# Side-chain chemistry at the interface of a minibinder and a DUF488 protein

Covering a nonpolar surface can also strip water from nearby polar groups, which then need new partners. This site on a bacterial DUF488 domain-containing protein posed that problem, because its strands, helices and loops mixed hydrophobic side chains with backbone groups and charges. A helical minibinder of 94 residues was varied against it, with each candidate built on and compared with the best design so far. All structures were predicted, and every change in binding was estimated from them by computation rather than measured.

Target sequence: MDKIPDHCIKFIITRFPPKWLDISKYPGTFIVKALSPSQTLLLEYKQNNDWDWYMEEFKKEMQGMSMMATLKQLEDALRVGKDICLICYEKDYTRCHRSILGQYFQNKGFQWREL

Starting binder sequence: PLEEIKTQIKQIKEVKKIIKKFMKKNNKITKEEKKQLKSYLELLEKEEKKLITTQKKWKKIKTNEEIEELIIEIEQKIISILIDLHKIIQEKEA

Here is the predicted structure of the unmutated complex.
Amino acid sequence: MDKIPDHCIKFIITRFPPKWLDISKYPGTFIVKALSPSQTLLLEYKQNNDWDWYMEEFKKEMQGMSMMATLKQLEDALRVGKDICLICYEKDYTRCHRSILGQYFQNKGFQWREL
Amino acid sequence: PLEEIKTQIKQIKEVKKIIKKFMKKNNKITKEEKKQLKSYLELLEKEEKKLITTQKKWKKIKTNEEIEELIIEIEQKIISILIDLHKIIQEKEA
Repeated sequence: MDKIPDHCIKFIITRFPPKWLDISKYPGTFIVKALSPSQTLLLEYKQNNDWDWYMEEFKKEMQGMSMMATLKQLEDALRVGKDICLICYEKDYTRCHRSILGQYFQNKGFQWREL
Repeated sequence: PLEEIKTQIKQIKEVKKIIKKFMKKNNKITKEEKKQLKSYLELLEKEEKKLITTQKKWKKIKTNEEIEELIIEIEQKIISILIDLHKIIQEKEA
């Protein structure tokens, strides 16, 4: 949250946000469960710690109808020049589905930056 | 799932608040934009009522999977409104 530009639309993509997070204190920030990994996938990953497996399974979940529809909405907004920030509260920020989503948008030709 | 319904209701109320404040403070809103913003408020109120009804009856009328699908459907509508709203706000504050 600290380095996020004020002008972008902010979406929290963590399935289980921290309880201390009060989104009412952050205007313009909204939780989007459709872009988060399923509960089953998250629980299995926490048990096996297999990042490569997790990445492949999340990519399969990205092919689901609801997540694809949401990704399409974000793609359309990006095509008209809107800035969108995805926020992840995972403990290991280097092993977060945000990077997989970032690669997806880069593959579509959009600019993607890790902050 | 009850906590997720509560969170979504709060988010709808926040979006309605943003729209209402913007309409009151900005004299540059066109008649067409004002009509569009009012239609967003009506949609948000409709979706909020669905969530409140589900909150009261969720174990009797819907499975956990059905509730998650409802939440995601409503999220998609909220995202669409936020993107359009952000565009309007940027144009008037630029």

Mutations and the residues they replace always belong to the binder.

## The target's strands and their backbone

Candidate 1 carried E75L and K87Y, both in helix 3. E75 had lain against target V32 and K33 and hydrogen-bonded to the backbone of K33 and A34, while K87 had touched target K82. Predicted binding was reduced, and the binder could not be placed reliably. Leucine's side chain cannot accept hydrogen bonds, a plausible cause, although K87Y may have contributed.

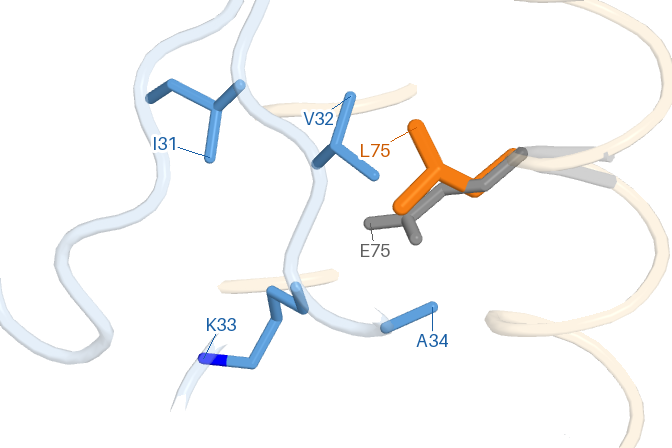
E75L, laid onto the earlier design's pose beside target I31, V32, K33 and A34, with the old side chain gray, the new one orange and target residues blue. The close-ups each come from a single predicted structure, whose polar contacts are dashed; the discussion ignores those that don't recur across predictions.

Candidate 2 combined Q11N in helix 1 with H86Q in helix 3. Q11 had contacted target F30 and I31 and bonded to the I31 backbone; H86 had touched target I9 and bonded to the H7 backbone. The pair underperformed in silico. No dependable arrangement emerged, so disruption of those backbone bonds remained a conjecture.

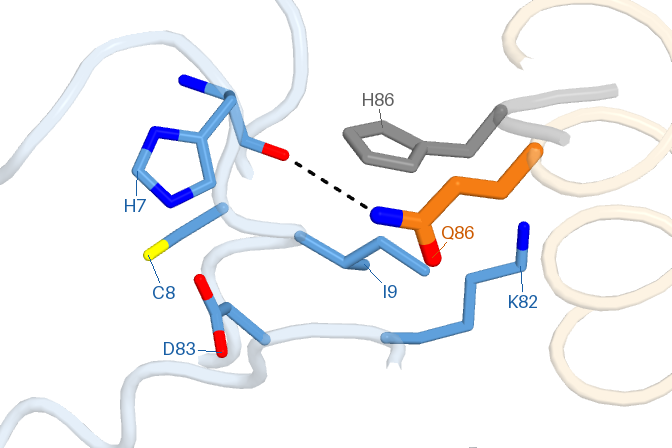
H86Q near target H7, C8 and I9.

Candidate 3 paired Q11N with E14S, shortening neighboring residues that had both rested on target F30. The mutations were predicted to be deleterious, and the binding geometry became uncertain. Helix 1 may have lost too much reach, and the starting design was kept.

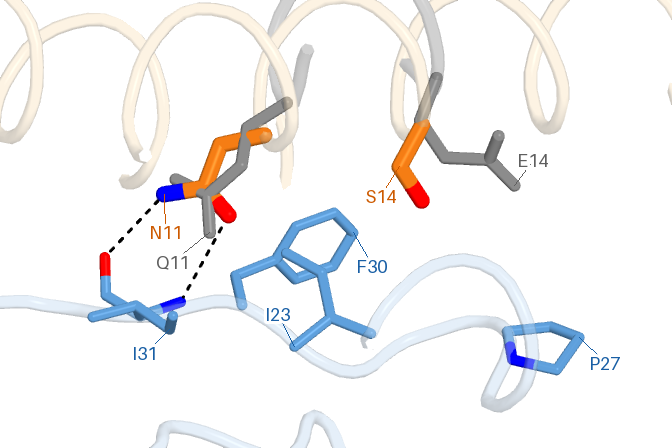
Q11N and E14S with target I23, P27, F30 and I31.

Candidate 4 introduced P1N, L82F and Q90D. P1 had made no lasting contact, L82 had touched target F30, and Q90 had hydrogen-bonded to target K82. The modelled interface improved, and all three mutations were carried forward. Binder F82 spread across target I9, F11, G28, T29 and F30, D90 formed a salt bridge with target K82, and N1 stayed disengaged. The ring probably filled the nonpolar surface better, though the new charge pair could have shared the credit.

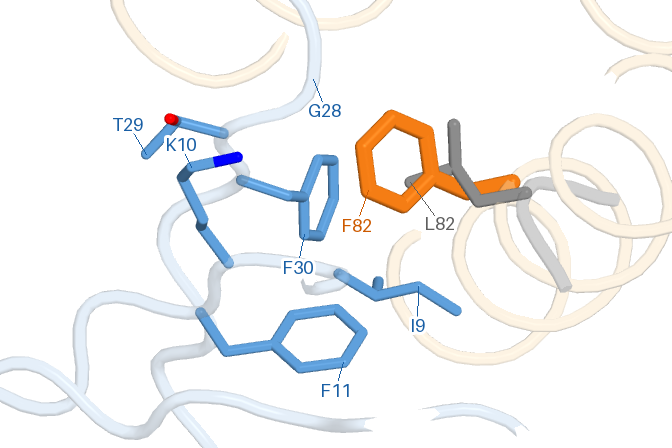
L82F among target I9, F11, G28, T29 and F30.

Candidate 5 brought together Q11N, E14K and H86Q. Q11 had held the target I31 backbone and touched I23, F30 and I31, while E14 now lay against target S24 and H86 against target I9. Predicted binding was sharply reduced. Without a trustworthy model of the complex, the charge reversal could not be separated from the other changes as a cause.

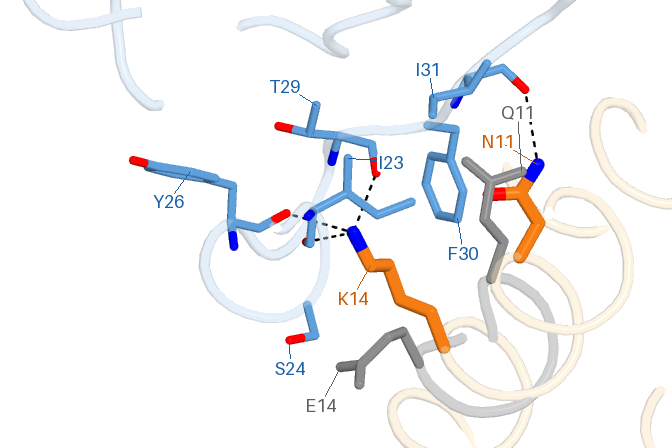
E14K and Q11N beside target I23, S24, F30 and I31.

## The basic rim and the flanking target helix

Candidate 6 contained Q8K, E68Q and K87I. Q8 had grazed target F30, E68 had formed a salt bridge with target R15, and K87 had leaned on target K82. Predicted binding was essentially unchanged, and the mutations were not kept. Binder K8 took over the bond to the target I31 backbone from Q11, Q68 only brushed target R15, and I87 still met target K82. Gains and losses may have cancelled.

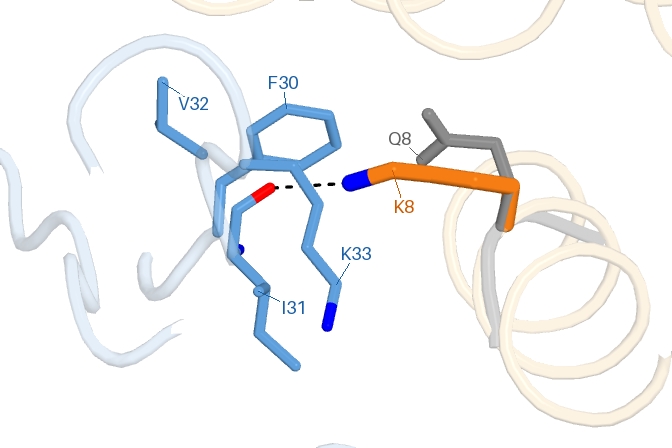
Q8K alongside target F30, I31, V32 and K33.

Candidate 7 comprised E4D, I79L and S80K. E4 had touched target K33, I79 had sat among target F11, F30, V32 and Q73, and S80 had scarcely reached Q73. It outperformed the best design so far in silico and replaced it. Binder D4 formed salt bridges with target R15 and K33, L79 kept its predecessor's partners except V32, and the K80 backbone bonded to target Q73. Binder Q76 also shifted from target S66 to T70. Better charge pairing was a reasonable explanation, but no mutation was tested alone.

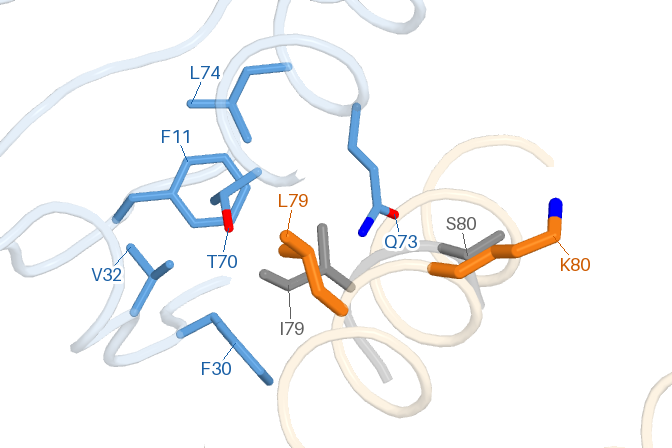
I79L and S80K with target F11, F30, V32 and Q73.

Candidate 8 carried Q11M, Q76Y and I83F. Q11 had bonded to the target I31 backbone, Q76 to target T70 and Q73, and I83 had contacted target F11 and Q73. The modelled interface deteriorated. M11 kept its packing without the backbone bond, Y76 lay on target A69 and Q73 without side-chain hydrogen bonds, and F83 additionally reached target I9 and A77. The extra nonpolar contact apparently failed to repay the polar losses, which included the bridge from binder D4 to target R15.

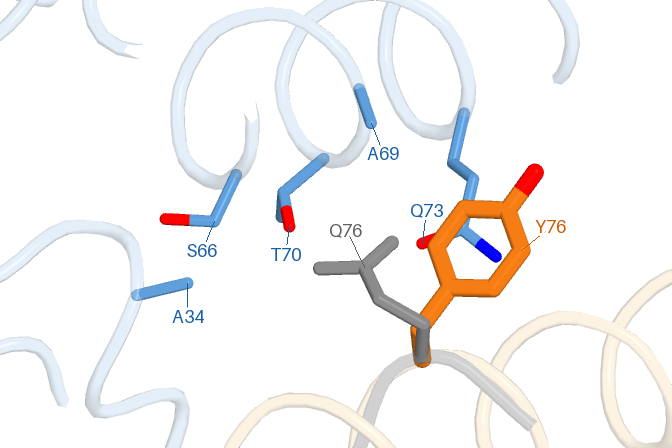
Q76Y near target S66, A69, T70 and Q73.

## The surface around target F30

Candidate 9 joined Q11N to E14A. Q11 had contacted target I23, F30 and I31, including the I31 backbone, and E14 had touched target I23 and S24. The pair was predicted to be beneficial and was carried forward. N11 preserved the backbone bond, A14 rested on target I23, and binder T7 gained contact with target K33. Alanine may have suited both the helix and its nonpolar neighbor. Since Q11N had appeared in three unfavorable candidates, its effect probably depended on the surrounding sequence.

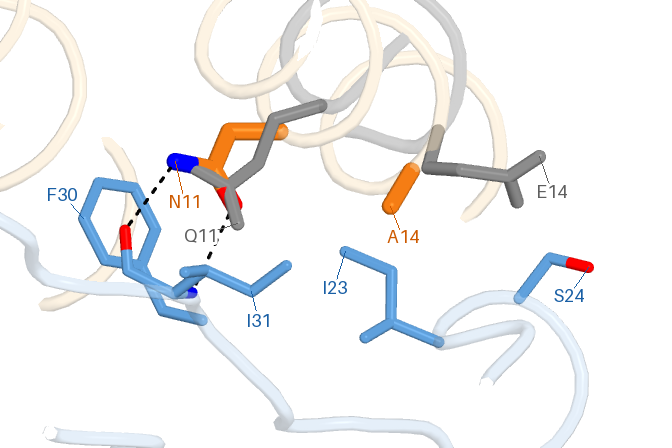
Q11N and E14A beside target I23, S24, F30 and I31.

Candidate 10 introduced T7I, K10N and E75Y. T7 had touched target I31 and K33, K10 had skimmed target I23, and E75 had bonded to the backbone of target K33 and A34. This set was expected to reduce affinity substantially. Y75 found a hydrogen bond to target T70 but lost the backbone bonds, I7 no longer met target K33, and N10 remained peripheral. Tyrosine seemed a poor substitute for a carboxylate facing backbone amides.

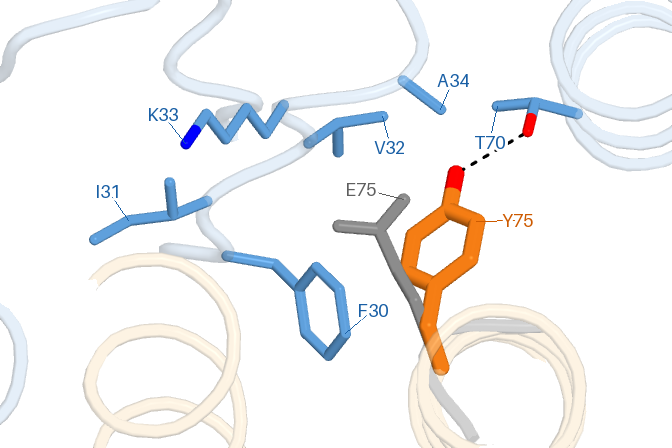
E75Y among target F30, V32, K33, A34 and T70.

Candidate 11 combined N11Y, Q76Y and H86Q. N11 had bonded to the target I31 backbone and Q76 to target T70 and Q73, while H86 had covered target I9 and G28. It underperformed by a wide margin in silico. Y11 touched target I23 and F30 but left I31, Y76 lost the bond to target T70, and Q86 retained only target I9. Binder T7 also disengaged, suggesting that the bulky rings disturbed the fit as well as removing hydrogen bonds.

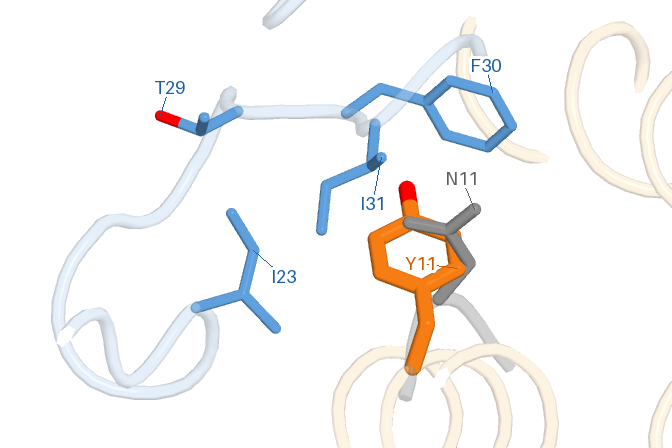
N11Y with target I23, T29, F30 and I31.

Candidate 12 contained K10G and F82I. K10 had made only glancing contact with target I23, whereas F82 had spanned target I9, F11, G28, T29 and F30. The modelled interface deteriorated markedly. I82 reached just F11 and F30 on the target, and G10 stayed marginal. Lost aromatic coverage was the likely cause, although glycine may also have destabilized helix 1.

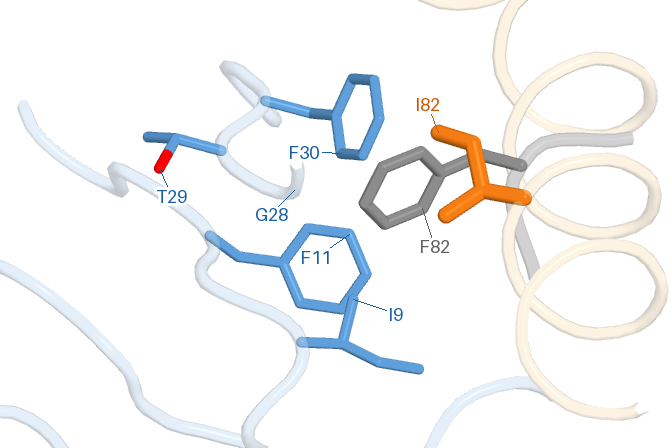
F82I among target I9, F11, G28, T29 and F30.

Candidate 13 comprised V15I, K59Y and K87I. Neither V15 nor K59, in helix 2, had contacted the target consistently, and K87 now rested on target V80. Predicted binding was improved, making this the best design so far. I15 reached target F30, I87 lay against target V80 and K82, and Y59 had no stable partner. Added nonpolar packing probably helped, but K87I had also been part of neutral candidate 6, so its own share was unclear.

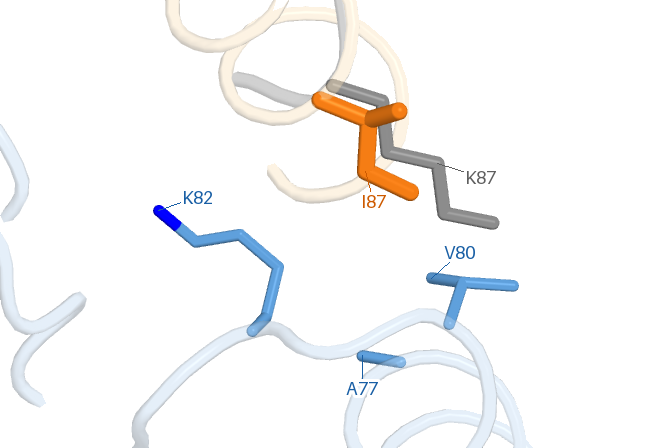
K87I near target A77, V80 and K82.

## The face of binder helix 3

Candidate 14 carried K17S, E75L and L79V. K17 had grazed target S24, E75 had held the backbone of target K33 and A34, and L79 had contacted target F11, F30 and Q73. The combination was predicted to be strongly deleterious and gave no reliable docking geometry. Removal of the carboxylate was again suspect, perhaps compounded by valine's shorter reach.

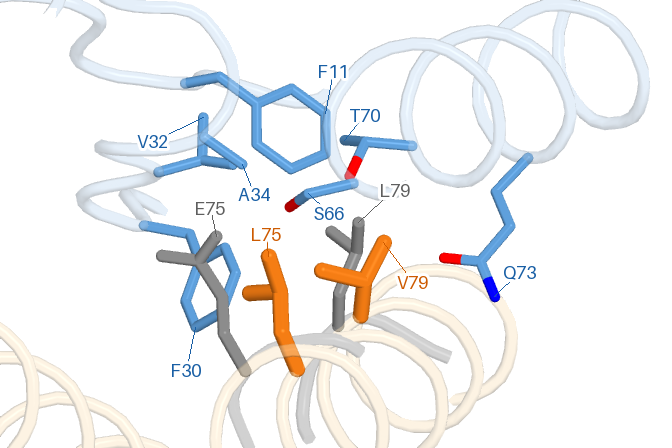
E75L and L79V with target F11, F30, V32, A34 and Q73.

Candidate 15 introduced M23L, I71A and I78S. Of the original residues, only I78 had steadily touched the target, at F30. The effect was predicted to be roughly neutral, and the mutations were not adopted. S78 still met target F30, while binder L79 and I83 gained target L74 and A77, respectively. The mutated positions appeared to contribute little to the interface.

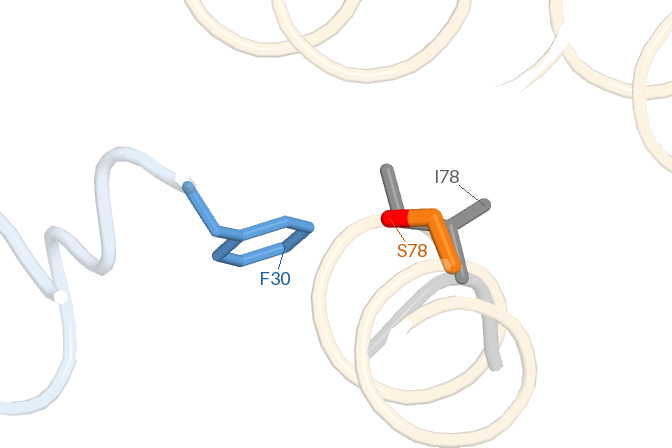
I78S beside target F30.

Candidate 16 combined I15V, E75Y and F82L. All three original residues had touched target F30, with E75 also bonding to the target backbone and F82 extending to target I9 and F11. Predicted binding was greatly reduced. The binder's placement was too uncertain to assign contacts, but the result agreed with earlier losses on replacing E75 or F82.

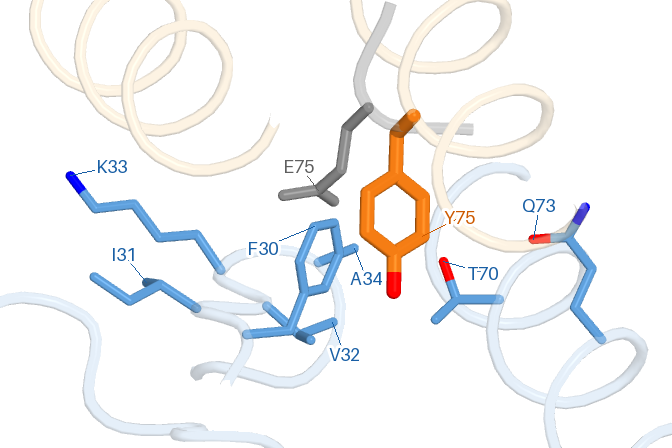
E75Y near target F30, V32, K33, A34, T70 and Q73.

Candidate 17 contained Q76S, F82M and D90Q. Q76 had bonded to target T70 and Q73, F82 had covered the strand surface, and D90 had paired with target K82. The modelled interface deteriorated severely. S76 lost target T70, M82 lost target G28 and T29, and Q90 exchanged the salt bridge for a hydrogen bond. Binder E75 and L79 also withdrew from target F30, so helix 3 may have loosened along its length.

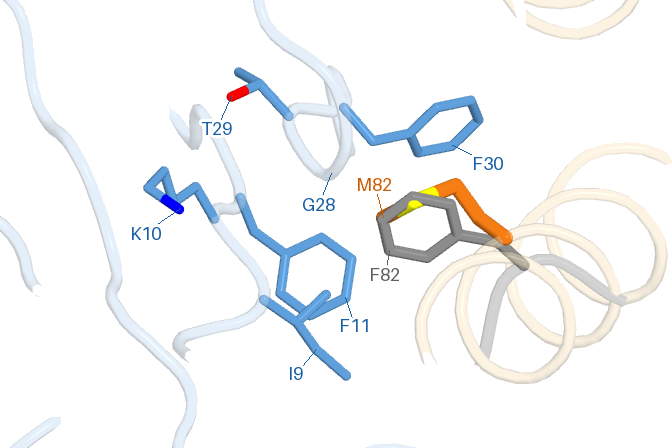
F82M among target I9, F11, G28, T29 and F30.

## The amino-terminal turns of binder helix 1

Candidate 18 comprised T7I, N11Q and D90Q. T7 had touched target I31 and K33, N11 had bonded to the I31 backbone, and D90 had bridged to target K82. These mutations were expected to reduce affinity. Q11 kept the backbone bond, but I7 lost target K33 and Q90 turned to the target H7 backbone. Binder E68 replaced D4 as the partner of target R15. Weaker charge pairing at position 90 was one plausible contributor.

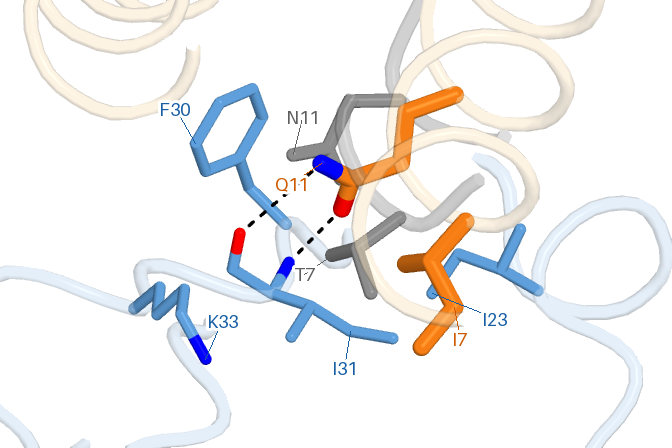
N11Q and T7I with target I23, F30, I31 and K33.

Candidate 19 carried D4E, N11K and Q76E. D4 had bridged target R15 and K33, N11 had held the target I31 backbone, and Q76 had bonded to target T70 and Q73. It underperformed in silico. E4 paired with target K33 alone, leaving R15 to binder E68, and K11 retained the backbone bond. E76 lost its side-chain hydrogen bonds, while binder T7 and A14 lost their packing. Small displacements on both helices may have added up.

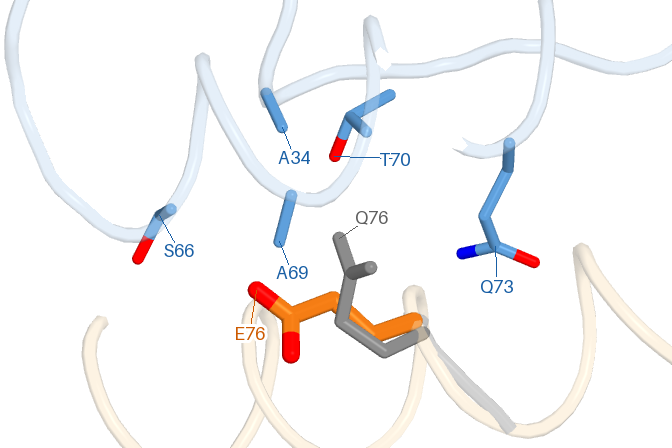
Q76E near target S66, A69, T70 and Q73.

## The interface as a whole

Candidate 13 was the best design overall. Its interface was modelled with confidence, and it far outperformed the starting design in silico. It had accumulated P1N, E4D, Q11N, E14A, V15I, K59Y, I79L, S80K, L82F, K87I and Q90D.

Final binder sequence: NLEDIKTQIKNIKAIKKIIKKFMKKNNKITKEEKKQLKSYLELLEKEEKKLITTQKKWYKIKTNEEIEELIIEIEQKILKIFIDLHIIIDEKEA

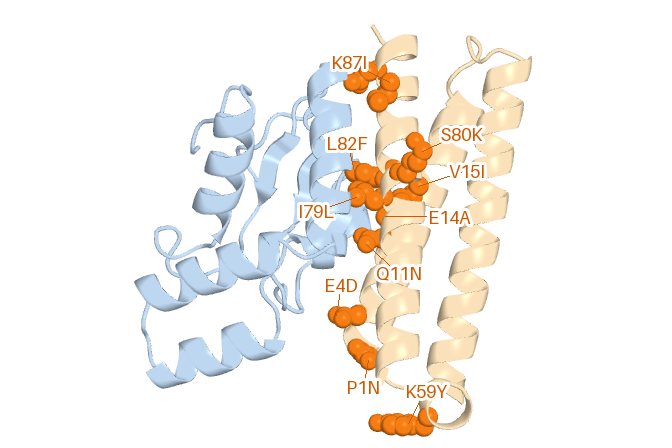
The final complex, with the target pale blue, the binder pale orange and side chains that differ from the start as orange spheres.

Because mutations always came in groups, the preferences of individual positions remained inferences. The predictions favored a nonpolar center over target I9, F11 and F30, built around phenylalanine at binder position 82 and supported by binder I15, L79, I83 and H86. Beside it they favored polar side chains with defined partners: glutamate at 75 for the backbone of target K33 and A34, glutamine at 76 for target T70 and Q73, and an amide at 11 for the target I31 backbone, with asparagine faring best alongside alanine at 14. At the edges, the preferred designs had aspartate at 4 facing target R15 and K33, threonine at 7 on target I31 and K33, isoleucine at 87 on target V80, and aspartate at 90 facing target K82.

The predictions disfavored candidates with leucine or tyrosine at binder position 75, a nonaromatic residue at 82, methionine or tyrosine at 11, glutamine at 86, or any tested replacement of Q76. In general, they favored added hydrophobic contact only where the hydrogen bonds to the target's strand edge were preserved.